Designing a minibinder against GM25476

The surface this binder covers is a helical stretch of GM25476, a protein from the melanogaster subgroup of fruit flies. It is rich in leucine and isoleucine, with charged and polar side chains scattered among them. The binder is a 71-residue minibinder with three helices. All structures and outcomes here come from computer modelling, so they are plausible predictions that no experiment has checked.

Target sequence: MNMRGMTTRSIWLECLRENAINMRLEHEDLGRRIAVSLASSQKALLDIENLNQELSKMKDTIHNAISNVMGYENKCCELLLDILIKIVENNDLNQYPQDVPDSIDKNITEDQ

Starting binder: SLKEKKKRAREIAASKDLTPRQKFNELLKILDELIDTADPDGKRYIAILIKKLIAALEKLAKEEGGEDAAA

Structure prediction before any mutation:
């Protein structure tokens, strides 16, 4: 379209086109942000698998270590108890004072 | 719940009917449950704590061995 004599209708159509372009750009930006979030989630899942394997090996190491600590079993229980309490209390620090009504994440995964 | 697991852990630790080895094994079951239900950040935190536990156990074995092995 030649812009030599822009009419009121032509100005209005250009505004609609500009709005449509902006909406498309916003949608594309959302798509890129979603893709980045998915990639981060996939990396987190791989990291979780590695953590699970490491935790499994560490549990085996704990069993071996306790077998070699005959005079200190009560101390080992105290250390393990302290760790369990810290784990629970760290989760409790995630305060739910608002009683979050949306629990989709909490019941969808069925891990809990 | 997490509160119930905390209560259960304290009850196991205070038990007069369990040997220390039995207590440790029961506490490990609770740790397993916490690992299984933890989100990714929770699993990372637990891994850090377990590494510290392993180091402490190895240090205790070394100190026990240093005292007993030297005798």
């Amino acid at each position: 379209m030649n812009m030599r004599g822009m009419t009121t209708r032509s100005i209005w159509l250009e505004c609609l086109r500009e709005n449509a372009i902006n909406m498309r750009l916003e949608h594309e930006d959302l798509g890129r942000r979603i893709a980045v979030s998915l990639a981060s989630s996939q990396k987190a899942l791989l990291d979780i698998e590695n953590l699970n394997q490491e935790l499994s090996k560490m549990k085996d190491t704990i069993h071996n270590a306790i077998s070699n600590v005959m005079g200190y079993e009560n101390k080992c229980c105290e250390l393990l108890l302290d760790i369990l309490i810290k784990i629970v209390e760290n989760n409790d620090l995630n305060q739910y004072p608002q009683d979050v009504p949306d629990s989709i994440d909490k019941n969808i995964t069925e891990d809990q | 719940s997490l509160k119930e697991k905390k209560k259960r852990a304290r009850e196991i630790a205070a038990s007069k009917d369990l040997t220390p080895r039995q207590k440790f094994n029961e506490l490990l079951k609770i740790l397993d449950e916490l690992i299984d239900t933890a989100d990714p950040d929770g699993k990372r935190y637990i891994a850090i704590l377990i590494k510290k536990l392993i180091a402490a156990l190895e240090k205790l074995a070394k100190e026990e061995g240093g005292e007993d092995a030297a005798a």

Each round makes one or more substitutions in the template, the best design so far, and is compared with it. Substituted residues always belong to the binder.

1. What happens on changing isoleucine 30 to phenylalanine, tyrosine 45 to serine and alanine 61 to phenylalanine? Ile30, in the second helix, rests on the target's Leu84, while Tyr45 and Ala61, in the third, meet its Asn90 and Asn68. The variant ranks lower. It has no reliable modelled pose, so neither new contacts nor a single cause can be identified.

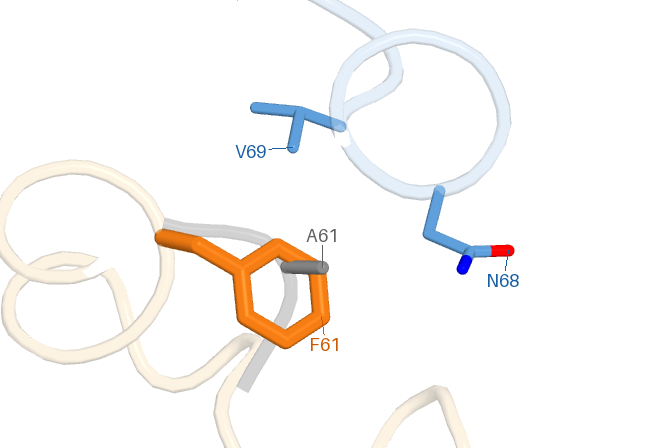
Alanine 61 to phenylalanine beside the target's Asn68 and Val69, with the old side chain gray, the new one orange and target residues blue. Here and below, any dashes link polar atoms that lie close in one sampled model; the description keeps to bonds found in a majority of the models.

2. How does proline 20 to tyrosine fare? Pro20 lies early in the second helix, against the target's Glu73 and Asn74. The variant ranks higher and becomes the template. Tyr20 keeps both neighbors and reaches the target's Cys77, which the binder's Leu27 releases. The binder's Arg21 also gains a hydrogen bond to the backbone of target Val69. The broad ring probably covers surface that proline cannot reach.

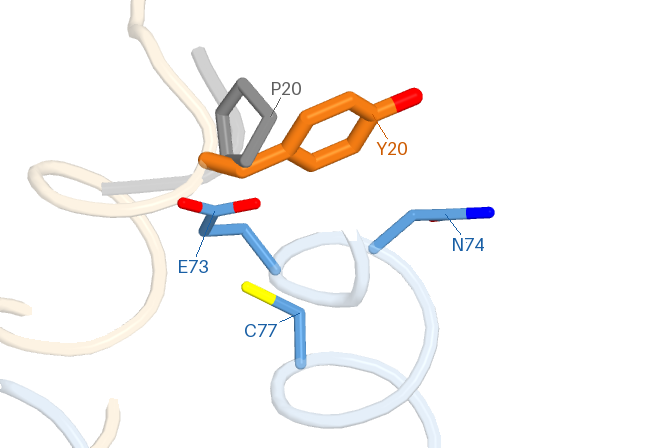
Proline 20 to tyrosine, with the target's Glu73, Asn74 and Cys77.

3. What comes of alanine 9 to methionine? Ala9, in the first helix, only grazes the target's Leu81 and Leu84. The substitution is predicted to be deleterious. Met9 packs against both leucines and Ile85, but the binder's Lys6 loses Ile85, its Ala13 loses Leu81, and its Arg21 loses the Val69 bond. In this template, the losses may outweigh the new packing.

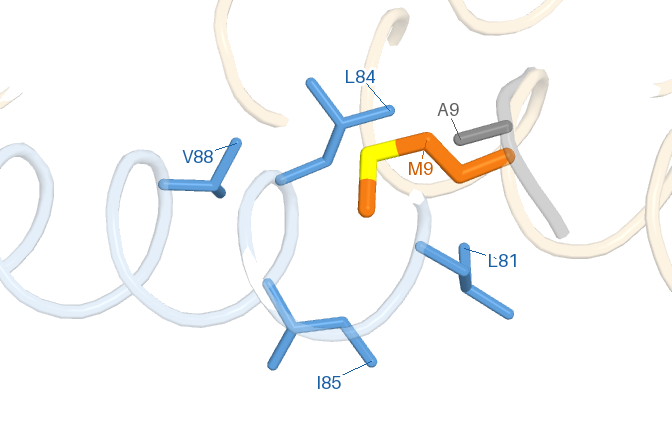
Alanine 9 to methionine, with the target's Leu81, Leu84, Ile85 and Val88.

4. Does asparagine 25 to threonine matter? Asn25, in the second helix, has no lasting contact with the target. The design ranks worse. Thr25 makes no contact either, but the binder's Arg21 loses its Val69 bond and its salt bridge to target Glu73. The effect is presumably indirect.

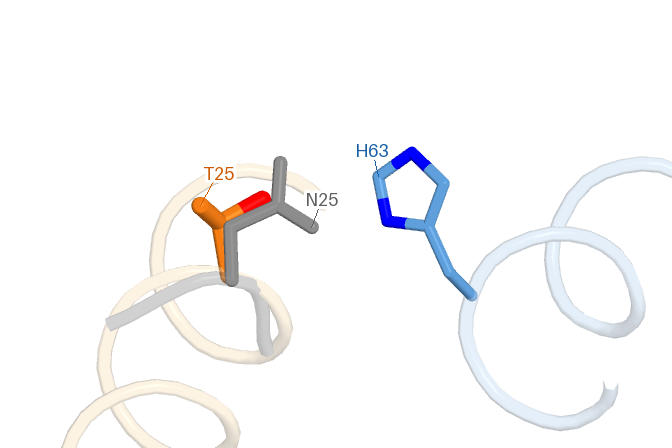
Asparagine 25 to threonine, with the target's His63.

5. What follows from leucine 28 to glutamine, lysine 52 to aspartate and glutamate 67 to lysine? Leu28, in the second helix, packs against the target's Ile62 and Leu80. Lys52 in the third helix and Glu67 in the tail have no steady partners. Predicted affinity decreases. Gln28 trades its packing for a hydrogen bond to the backbone of target Lys59, while the other two stay unengaged. A polar group may suit this oily patch poorly, though the charge reversals could also contribute.

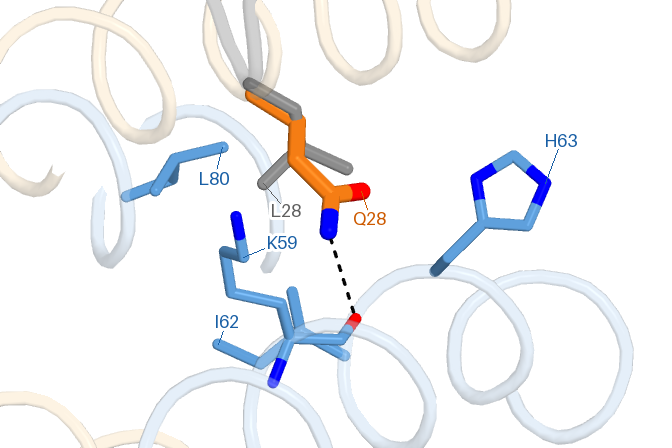
Leucine 28 to glutamine, with the target's Lys59, Ile62, His63 and Leu80.

6. What about alanine 61 to arginine? Ala61 sits late in the third helix, against the target's Asn68. The result is inferior by the score. Arg61 touches both Asn68 and Val69, but the binder's Arg21 loses its bond to Val69. A large side chain here may disturb the approach to that target loop.

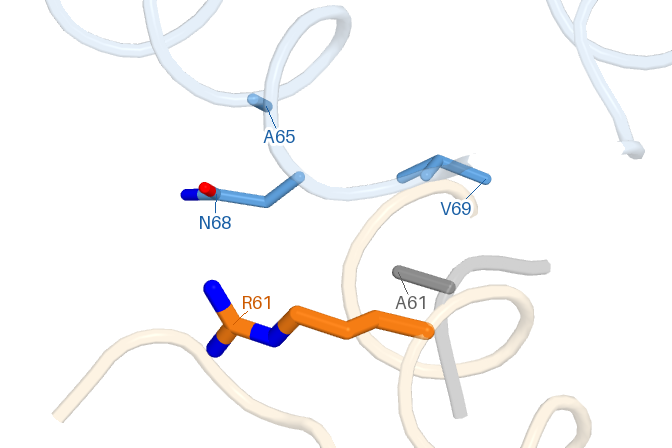
Alanine 61 to arginine, with the target's Ala65, Asn68 and Val69.

7. How do arginine 21 to tyrosine, tyrosine 45 to methionine and lysine 52 to asparagine work together? Arg21 hydrogen-bonds to the target's backbone at Ile66 and Val69 and pairs with its Glu73. Tyr45 meets target Asn90, and Lys52 has no partner. The variant ranks much lower. Tyr21 merely brushes the target's His63, Met45 keeps Asn90 and adds Ile87, and Asn52 stays free. Losing arginine's polar network is a likely cause, though not an isolated one.

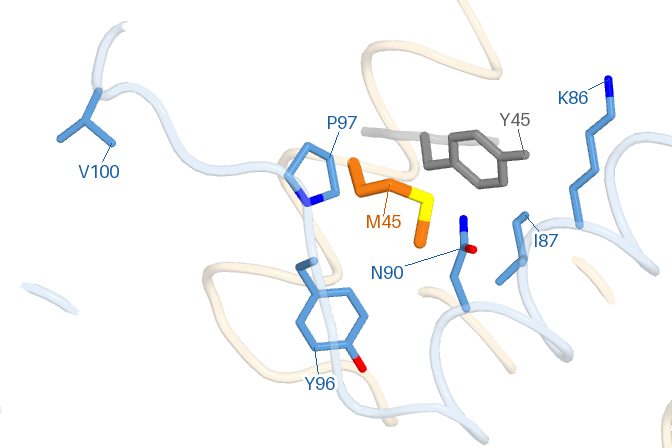
Tyrosine 45 to methionine, with target residues including Lys86, Ile87 and Asn90.

8. What does isoleucine 48 to serine do? The binder's Ile48, in the third helix, makes no steady target contact. The substitution is predicted to be neutral, and the template stays. Ser48 is equally unengaged, which probably explains the tolerance.

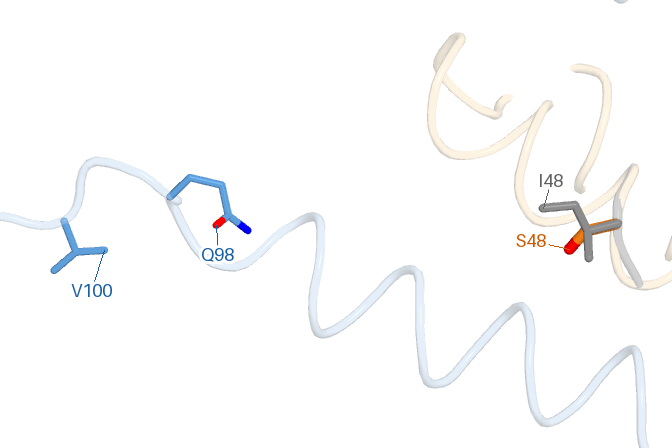
Isoleucine 48 to serine, with the target's Gln98 and Val100.

9. And lysine 43 to valine? Lys43, early in the third helix, lies along the target's Leu51 and Leu55. Predicted affinity decreases sharply. Val43 reaches only Leu51, and the binder's Arg21 loses its Val69 bond and Glu73 salt bridge. Lysine's long carbon chain seems to provide packing that short, branched valine cannot.

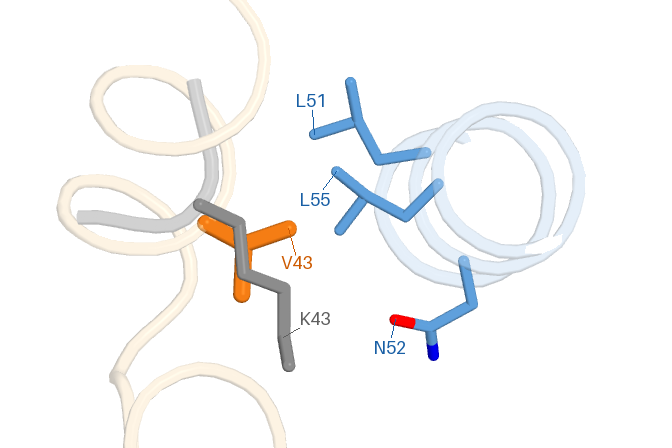
Lysine 43 to valine, with the target's Leu51, Asn52 and Leu55.

10. Where does leucine 34 to arginine lead? Leu34, late in the second helix, packs against the target's Ile87 and Val88. The design ranks far worse, and the model finds no convincing pose. Burying a charge against these hydrophobic residues is probably costly.

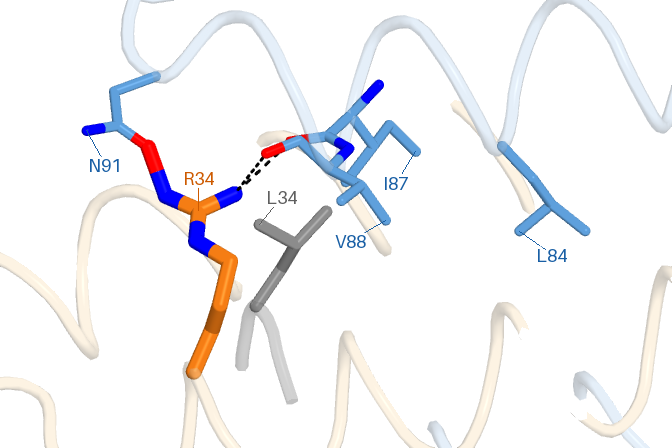
Leucine 34 to arginine, with the target's Leu84, Ile87, Val88 and Asn91.

11. What is the effect of lysine 51 to isoleucine? Lys51, in the third helix, forms a salt bridge with the target's Glu54 and leans on its Met58. The substitution is predicted to be strongly deleterious. Ile51 keeps Met58 but cannot pair with Glu54, and the binder's Arg21 again loses its Val69 bond and Glu73 salt bridge. The missing charge may let the binder shift.

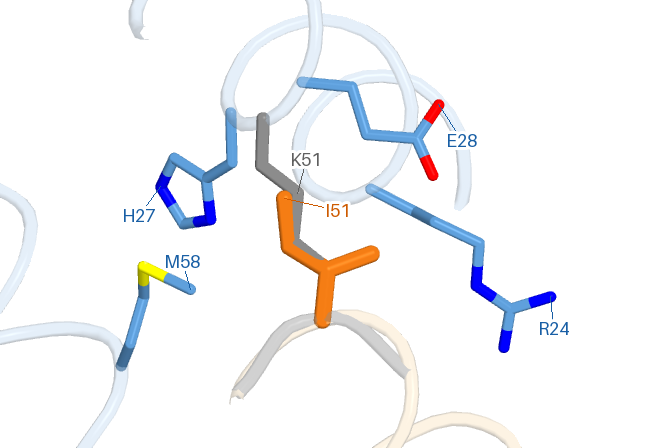
Lysine 51 to isoleucine, with the old binder laid onto the new pose and the target's Arg24, His27, Glu28 and Met58.

12. Does glycine 66 to methionine make a difference? Gly66, in the binder's tail, has no steady partner. The variant ranks lower. Met66 finds no partner either, while the binder's Arg21, Leu53 and Leu60 lose their links to target Val69, Leu79 and Lys75, respectively. Glycine's flexibility may help the third helix end cleanly.

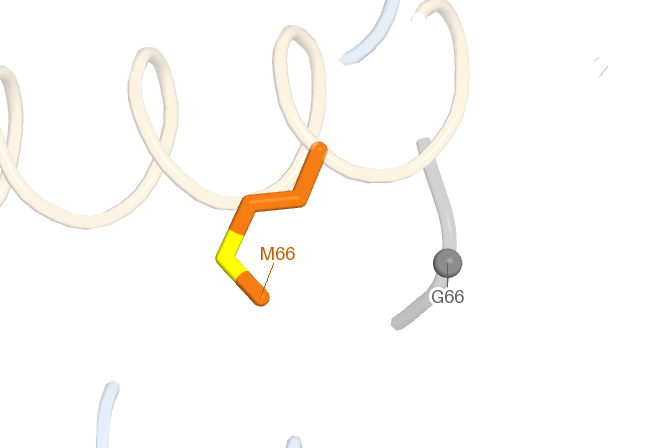
Glycine 66 to methionine, with the old binder laid onto the new pose and no target residue close enough to draw.

13. What results from phenylalanine 24 to isoleucine, tyrosine 45 to aspartate and leucine 60 to alanine? Phe24, in the second helix, sits among the target's Ile62, Ile66, Cys76, Cys77 and Leu80. Tyr45 meets its Asn90, and Leu60, in the third helix, its Tyr72 and Lys75. The design is far inferior by the score. Ile24 loses Ile62 and Cys76, Asp45 hardly reaches Asn90, and Ala60 has no steady contact. Thinner packing at all three sites may share the blame.

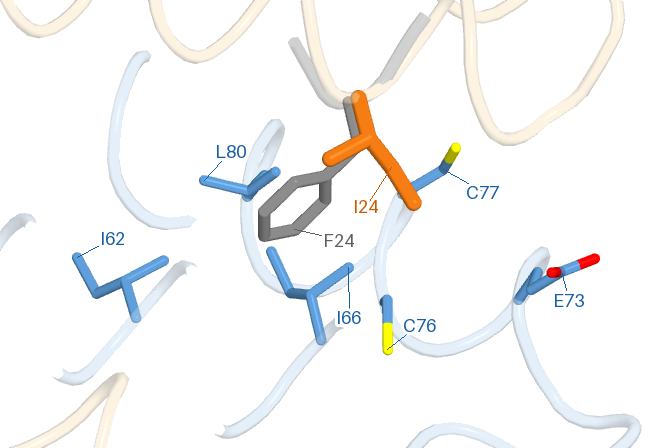
Phenylalanine 24 to isoleucine, with the target's Ile62, Ile66, Cys76, Cys77 and Leu80.

14. How about lysine 6 to tyrosine, alanine 13 to leucine and arginine 21 to asparagine? In the first helix, Lys6 touches the target's Ile85 and Val88 and pairs with its Glu89, while Ala13 meets its Leu81. Arg21 holds the target's Ile66, Val69 and Glu73. Predicted affinity decreases greatly. Tyr6 and Leu13 preserve the packing, but the Glu89 salt bridge goes and Asn21 loses its hold entirely. As in round 7, the lost polar links are a plausible cause.

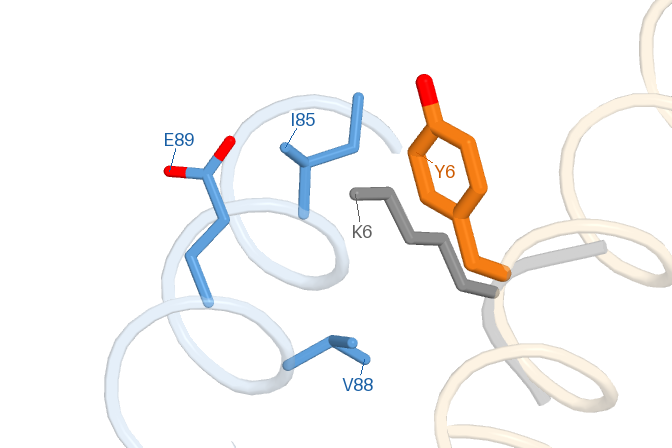
Lysine 6 to tyrosine, with the target's Ile85, Val88 and Glu89.

15. What happens with aspartate 32 to glutamate, leucine 57 to glutamine and leucine 60 to valine? Asp32, in the second helix, pairs with the target's Lys59. In the third, Leu57 packs against its Ala65 and Cys76, and Leu60 against its Tyr72 and Lys75. The variant ranks far lower, with no trustworthy pose. Polar glutamine at a hydrophobic contact is one suspect, but the substitutions cannot be separated.

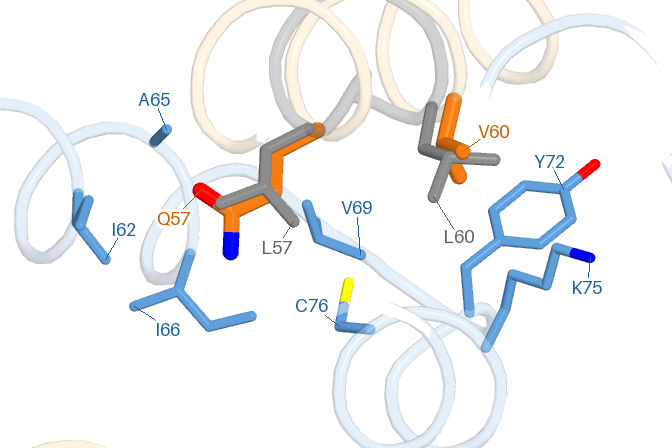
Leucine 57 to glutamine and leucine 60 to valine, laid onto the earlier design's pose, with target residues including Ala65, Tyr72, Lys75 and Cys76.

16. How do alanine 9 to methionine, phenylalanine 24 to methionine and isoleucine 50 to valine combine? Ala9 grazes the target's Leu81 and Leu84, and Phe24 occupies the pocket between its Ile62, Ile66, Cys76, Cys77 and Leu80. Ile50, in the third helix, meets its Met58 and Ile62. The design is superior by the score and becomes the template. Met9 packs against Leu81, Leu84 and Ile85, Met24 exchanges Ile62 for Glu73, and Val50 keeps its partners. The binder's Arg21 retains its Val69 bond. Since Met9 alone ranks lower, flexible Met24 or smaller Val50 may let the binder accommodate it.

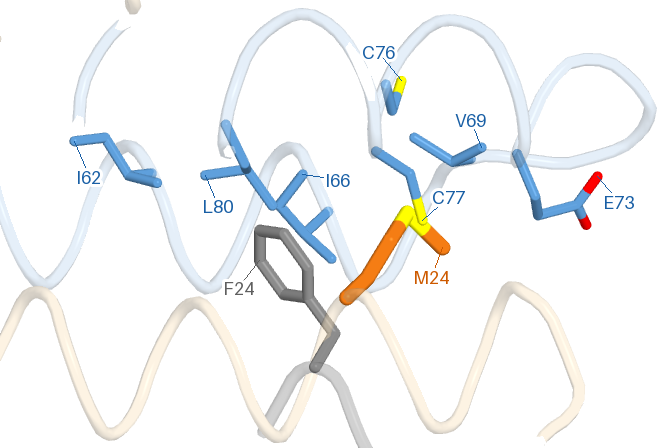
Phenylalanine 24 to methionine, with target residues including Ile62, Ile66, Glu73, Cys76, Cys77 and Leu80.

17. What comes of methionine 9 to leucine, methionine 24 to phenylalanine and aspartate 39 to glutamate? Met9 covers the target's Leu81, Leu84 and Ile85, and Met24 its Ile66, Glu73, Cys76, Cys77 and Leu80. Asp39, in the loop before the third helix, has no partner. The variant ranks much worse. Leu9 keeps the same neighbors, Phe24 regains Ile62 but loses Glu73, and Glu39 stays free. The binder's Arg21 loses both backbone hydrogen bonds. As in round 3, a larger residue at 9 alongside Phe24 may seat the binder poorly, though no substitution is isolated here.

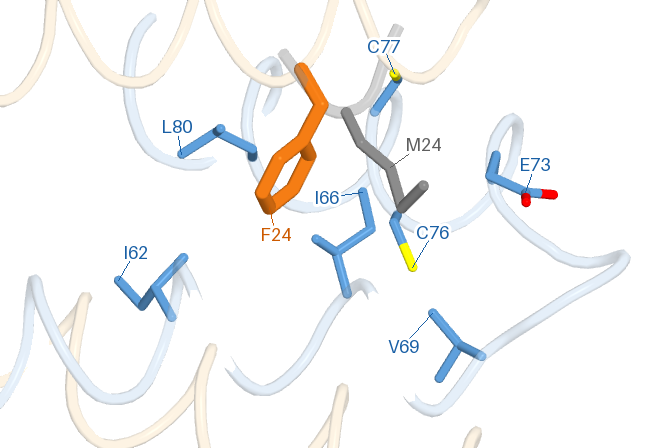
Methionine 24 to phenylalanine, with target residues including Ile62, Ile66, Glu73, Cys76, Cys77 and Leu80.

The best design is that of round 16, carrying Met9, Tyr20, Met24 and Val50. It ranks far above the start, and its interface is modelled with confidence.

Final binder: SLKEKKKRMREIAASKDLTYRQKMNELLKILDELIDTADPDGKRYIAILVKKLIAALEKLAKEEGGEDAAA

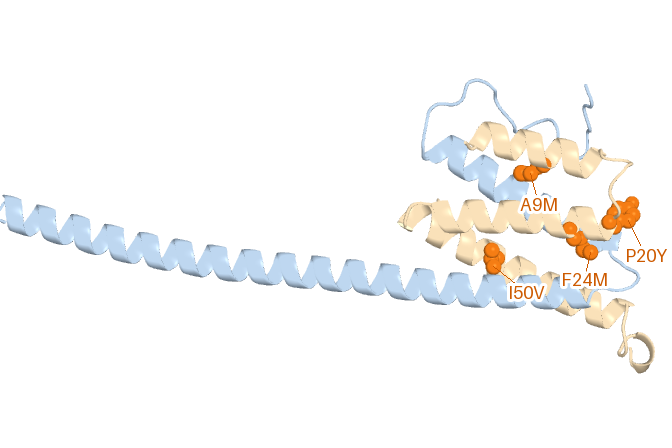
The whole final complex, with the target pale blue, the binder pale orange and the side chains that differ from the start as orange spheres.

The predictions favor a continuous hydrophobic face, with binder positions 24, 27, 28, 31, 34, 50, 53, 54 and 57 covering the target's Met58, Ile62, Ile66, Cys76, Leu80, Ile83, Leu84 and Ile87. They favor tyrosine at 20 over the target's Glu73, Asn74 and Cys77, and Met9 in company with Met24 and Val50.

Around this core, they favor long, basic side chains: Arg21 bonding to the target's backbone at Ile66 and Val69, Lys43 along its Leu51 and Leu55, and Lys51 over its Met58, although the Glu54 salt bridge is absent from the final model. They argue against a charge at 34 and bulk at 61 and, less certainly, against polar residues at 28 and 57 or shorter ones at 60. Even positions away from the interface call for care, since 48 tolerates serine but the substitutions at 25 and 66 rank lower.